A nanobody against TonB from an endosymbiont of Tevnia jerichonana

The starting design is a 125-residue nanobody that finds no reliable position on the target, protein TonB. All structures here are computed, and every effect reflects a prediction model's rating of the interface, not a measurement.

Target sequence: MPLVRIPPRYPRRALLRRSEGHVVVQFTIDPDGGVSDPKVVEAEPKGFFEQAALRAIRGWKFQPQLENGVAVARSATQTIRFSLKK

Starting nanobody: QVQLVESGGGSVQAGGSLRLSCAASGSISSIQYMGWFRQAPGKEREGVAALRTSDGSTYYADSVKGRFTVSLDNAKNTVYLQMNSLKPEDTALYYCAAWSFRDGRKTVTLEEVYWGQGTQVTVSA

Backbone model:
């Protein structure tokens, strides 16, 4: 449900090694649609993509979630995959 | 393949305006987003403004809200950045970018990001 998503930067070390992978990020979608408290809960391979994923997701916006007509904060998880094939 | 060509950079005094242009060509039918990034000396590249091509939804960094406007001319496949009320801290190399995501059930995959060569913007006090 993201509105506009700034892309993660493919890390240079991963490009040079032709490494691909993914990062699972847990975060809160605030009532205004912003992202807070992002944390990496899984990464494969470790040490390559975590910072890129965190930097990107902090700039993402989501549609606010409504409960009984009121915008509320929600926990969310997103897997961000880094692939060289386009 | 997508090719992006920026133009419109230059030098202005604080308070001035500039309009950047980025013409896109090639395999552009699958592009979901276009936008502008900038990199000042010694700093990391940061997102400035972006739009979603399907509905015109926009994003602006907090530092440029109210001063910069991103827009798209679909007939010319050209994205613009109108920069008003420029400040010395806006000095940077500005890059046009185009990108897409492939969305799965719980996974989003970044497809290739296409970048222009960059155009310099210099704002003097």

Residues are numbered sequentially along each chain, not by an antibody scheme. Each variant is made from, and compared with, the best design so far, called the incumbent.

(1) T107V, in CDR3, leaves predicted binding essentially unchanged. Replacing the hydroxyl with a methyl group preserves the branched shape, but neither design docks reliably. The start remains the incumbent.

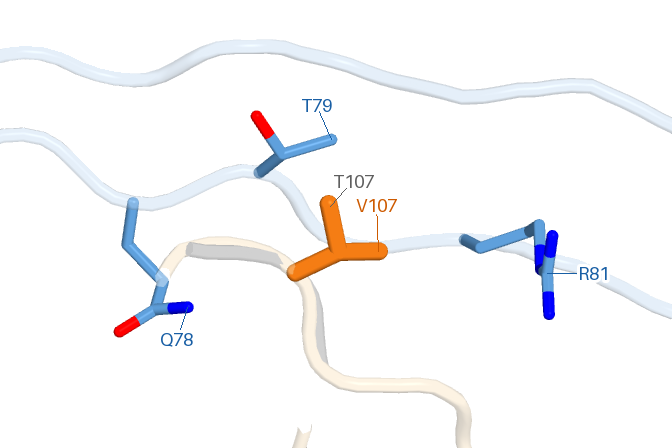
T107V beside target Q78, T79 and R81, with the old side chain gray, the new one orange and target residues blue. Dashes in these pictures mark polar contacts in a single prediction; the text follows the consensus of the predictions, so the two can differ.

(2) F101Y, also in CDR3, scores below the incumbent. The ring gains a hydroxyl, but with placement still uncertain, no contact can account for the loss.

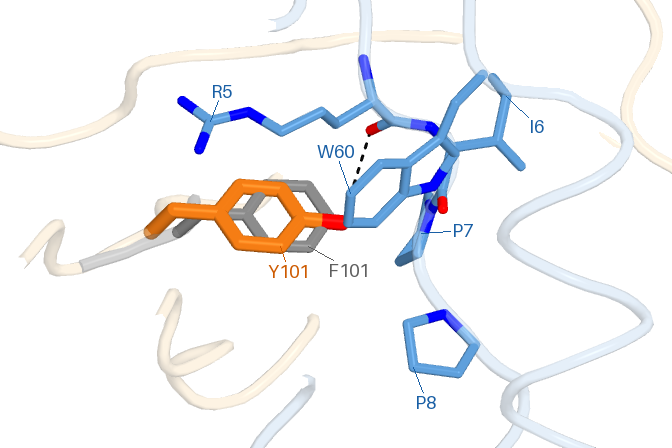
F101Y with target R5, I6, P7, P8 and W60.

(3) With Y33L in CDR1, predicted binding is reduced. An aromatic ring gives way to a smaller aliphatic group. Again there is no dependable pose to explain the result.

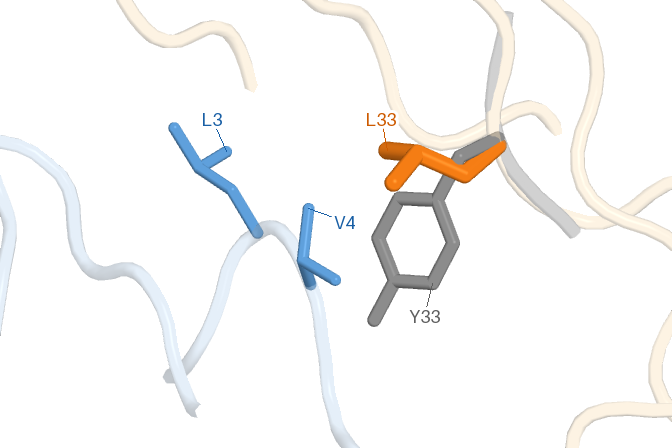
Y33L with target L3 and V4, the old binder laid onto the new pose.

(4) F101D brings a large predicted gain. The nanobody now settles into a defined pose, with D101 forming a salt bridge to target R5 in the N-terminal loop. The carboxylate probably supplies a charge anchor that neither aromatic residue could offer. This variant becomes the incumbent.

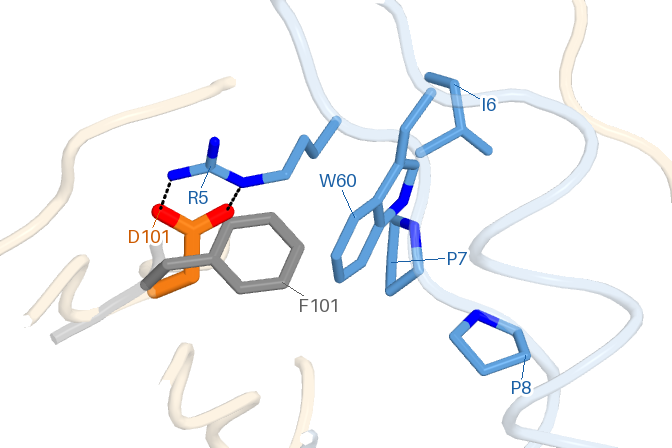
F101D with target R5, I6, P7, P8 and W60.

(5) K106N, in CDR3, is computed to be favorable. Both residues hydrogen-bond through their backbone to target strand residues Q78 and T79, and asparagine adds bonds to the side chain and backbone of target T77. Packing against target R5 also passes from binder D103 to V108. A short, neutral polar group may suit the strand, and this basic target, better than a long cation. The swap is carried forward.

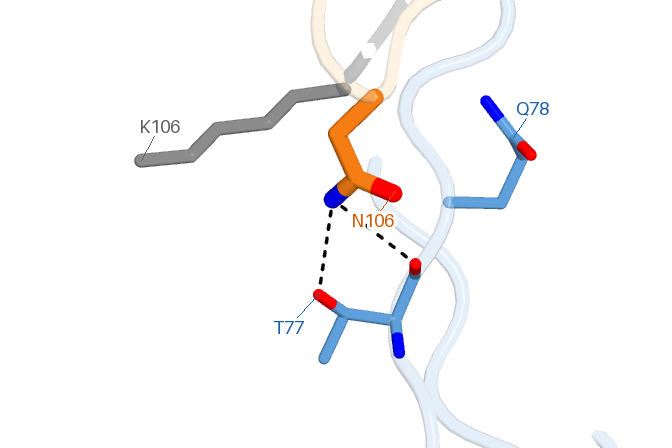
K106N with target T77 and Q78.

(6) Together, the CDR3 swaps T107P, E111Q and V113H cause a large predicted loss. The pose changes: position 107 leaves target T79, position 111 loses its salt bridge to target K85, and position 113 moves from target P7 to K61. Proline could disrupt strand pairing and glutamine removes a charge, but their effects cannot be separated from that of histidine.

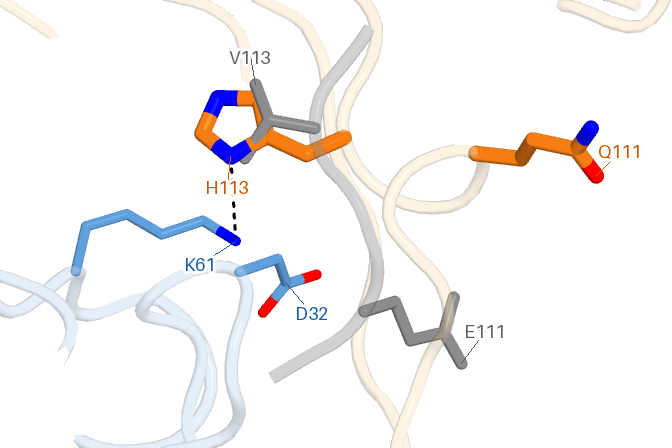
V113H and E111Q with target D32 and K61, the old binder laid onto the new pose.

(7) L110M, in CDR3, scores far below the incumbent. Leucine nestles among target P8, W60, I80 and F82. Methionine keeps the backbone bonds to target R81 and S83 and still touches P8 and W60, but trades I80 and F82 for P7. Its unbranched chain seems to fill this hydrophobic pocket less well.

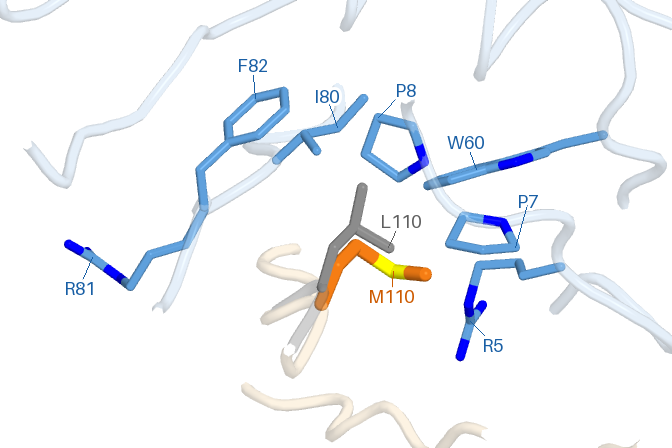
L110M with target R5, P7, P8, W60, I80, R81 and F82.

(8) The neighboring swap T109D is predicted to be severely damaging. Threonine rests against target R81, whereas the aspartate variant no longer docks reliably. Although an acid beside an arginine looks attractive, aspartate is a poor strand former and may unsettle the backbone pairing on either side.

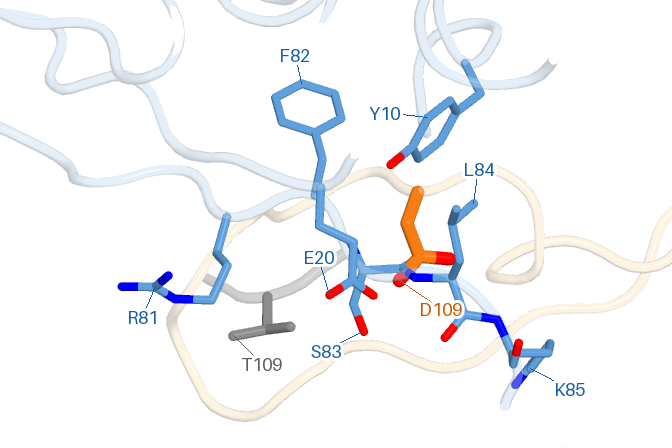
T109D with target Y10, E20 and R81 to K85, the variant laid onto the earlier design's pose.

(9) D101S sharply reduces predicted binding. The salt bridge to target R5 disappears, and with it the defined pose. Serine is small and polar, so the advantage of aspartate over the aromatic residues probably lies in its charge rather than its size.

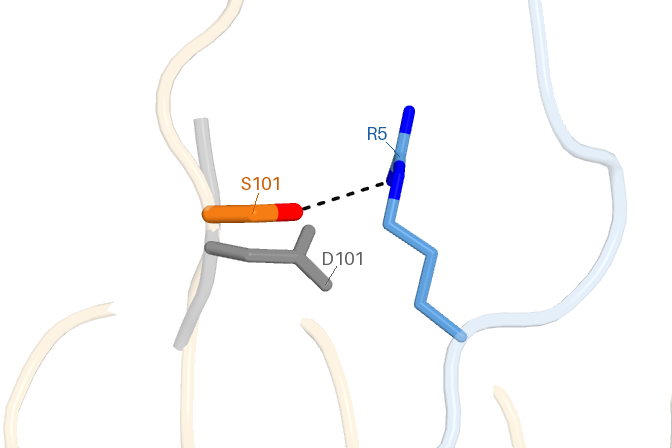
D101S with target R5.

(10) Y33F in CDR1, combined with T58V and Y59F in CDR2, is predicted to be tolerated. F33 still lies against target V4, and F59 against V4 and I6, suggesting that the rings matter more than their hydroxyls. Position 58 loses a marginal contact with target V4, and binder R52 no longer rests on target L3. The incumbent stays.

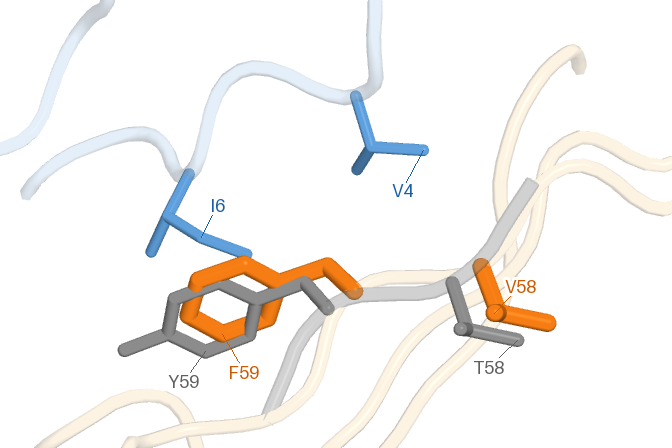
Y59F and T58V with target V4 and I6.

(11) The CDR3 combination D103I, N106K and T107Y is computed to be strongly unfavorable. I103 touches target M1 instead of forming a salt bridge to R5. K106 only grazes target Q78 and T79, without the former hydrogen bonds, while Y107 lies across target T79 and R81. Elsewhere, binder V108 and E112 gain packing on target P2 and L15, but Y33 loses target V4, V108 loses R5, and W99 loses its bond to the R5 backbone. The new packing apparently cannot repay these losses, though no single swap can be blamed.

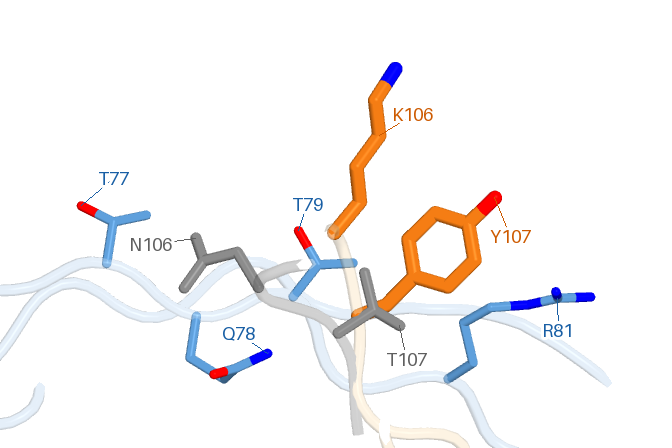
N106K and T107Y with target T77, Q78, T79 and R81.

(12) Predicted binding is about unchanged by D55E in CDR2 together with D103E and N106S in CDR3. E55 packs against target P2, where aspartate only brushed L3, and E103 preserves the salt bridge to target R5. S106 retains the backbone bonds to target Q78 and T79 but makes none to T77. Those T77 bonds may therefore be dispensable if the residue stays small and neutral, unless the other swaps compensate. The incumbent is retained.

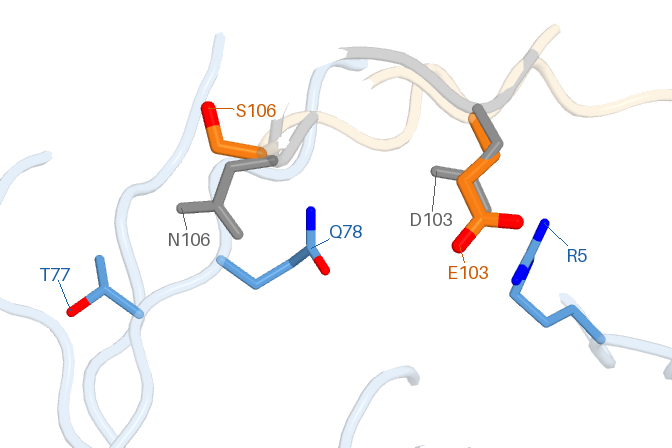
N106S and D103E with target R5, T77 and Q78.

(13) A large predicted loss follows L110A. A methyl group is too short to replace leucine among target P8, W60, I80 and F82, and the pose becomes uncertain. As with methionine, hydrophobic character alone appears insufficient.

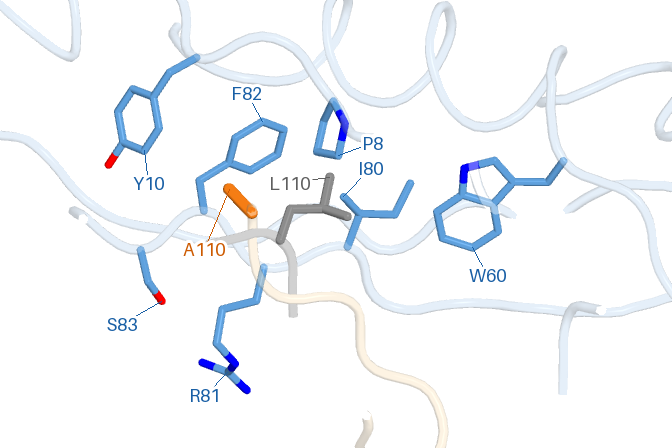
L110A with target P8, Y10, W60, I80, R81, F82 and S83.

(14) Y33F in CDR1, with R52P and D55E in CDR2, improves predicted binding. F33 now covers target L3 as well as V4. Arginine at position 52 lay against target L3, whereas proline only skims P2 and V4, and E55 lightly touches P2. Y33F and D55E each appeared earlier in neutral combinations, which hints at a role for proline without isolating it. All three swaps enter the incumbent.

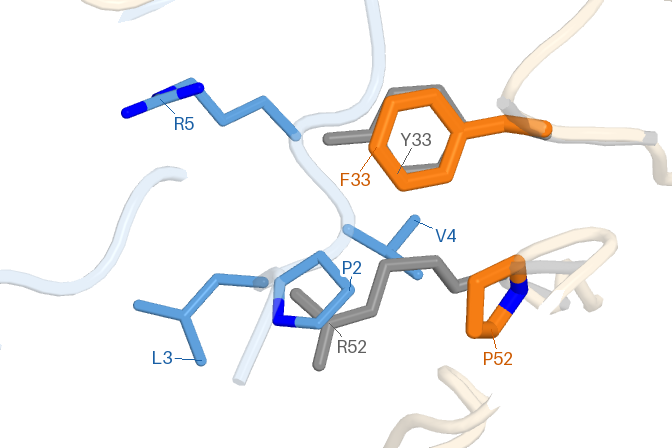
Y33F and R52P with target P2, L3, V4 and R5.

(15) P52R, reversing just one of those swaps, is predicted to be highly damaging. Arginine gains a hydrogen bond to the backbone of target L3 but brings its positive charge close to target R5, and binder N106 loses both bonds to target T77. In this background proline is clearly preferred, perhaps because it avoids the repulsion or stiffens CDR2. P52 stays.

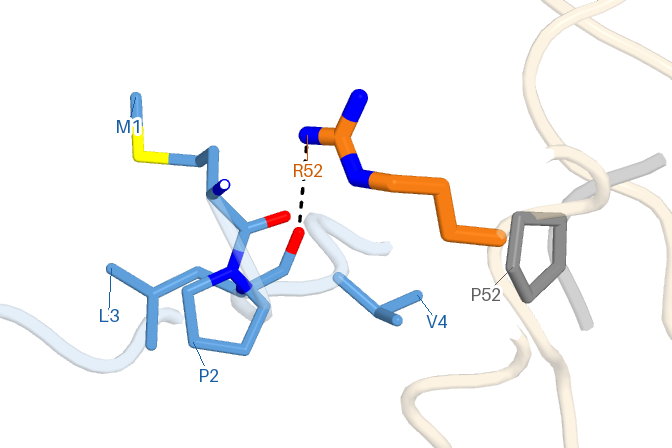
P52R with target M1, P2, L3 and V4.

(16) L110M, now made in the newer incumbent, scores below it. The backbone bonds to target R81 and S83 survive, but methionine packs only against P7 and W60, giving up P8, I80 and F82. This again suggests a pocket better matched to leucine.

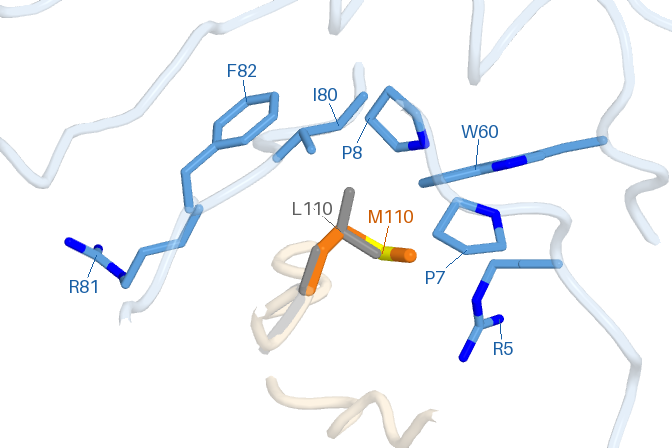
L110M with target R5, P7, P8, W60, I80, R81 and F82.

The best design overall is variant 14, which carries Y33F, R52P, D55E, F101D and K106N. It scores far above the start and has a confidently modelled interface.

Final nanobody: QVQLVESGGGSVQAGGSLRLSCAASGSISSIQFMGWFRQAPGKEREGVAALPTSEGSTYYADSVKGRFTVSLDNAKNTVYLQMNSLKPEDTALYYCAAWSDRDGRNTVTLEEVYWGQGTQVTVSA

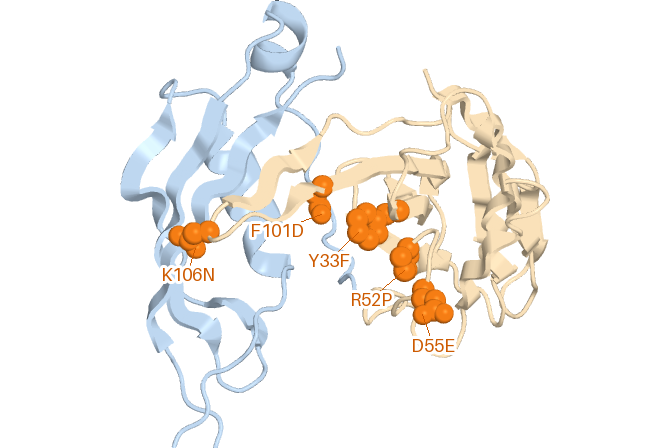
The final complex, with the target pale blue, the binder pale orange and side chains that differ from the start as orange spheres.

The predictions favor a binder that pairs CDR3 with the target's strand while gripping its N-terminal loop. Binder residues 106, 108, 110 and 112 make backbone bonds along target Q78 to S83. Position 110 needs leucine's branched bulk for the pocket of target P8, W60, I80 and F82. Threonine suits position 109, and a small neutral polar residue suits 106.

Acids meet the target's basic residues. D101 against target R5 has the clearest support, joined by aspartate or glutamate at 103. Binder E111 and E112 form salt bridges to target K85 and R18, although their individual contributions are untested. Binder aromatics at 33, 37, 59 and 99 cover the nonpolar residues from target L3 to P7, and proline is favored at 52.

The predictions argue against a neutral residue at 101, arginine at 52, lysine at 106, and methionine or alanine at 110. They also disfavor aspartate at 109, so negative charge helps only where it is well placed.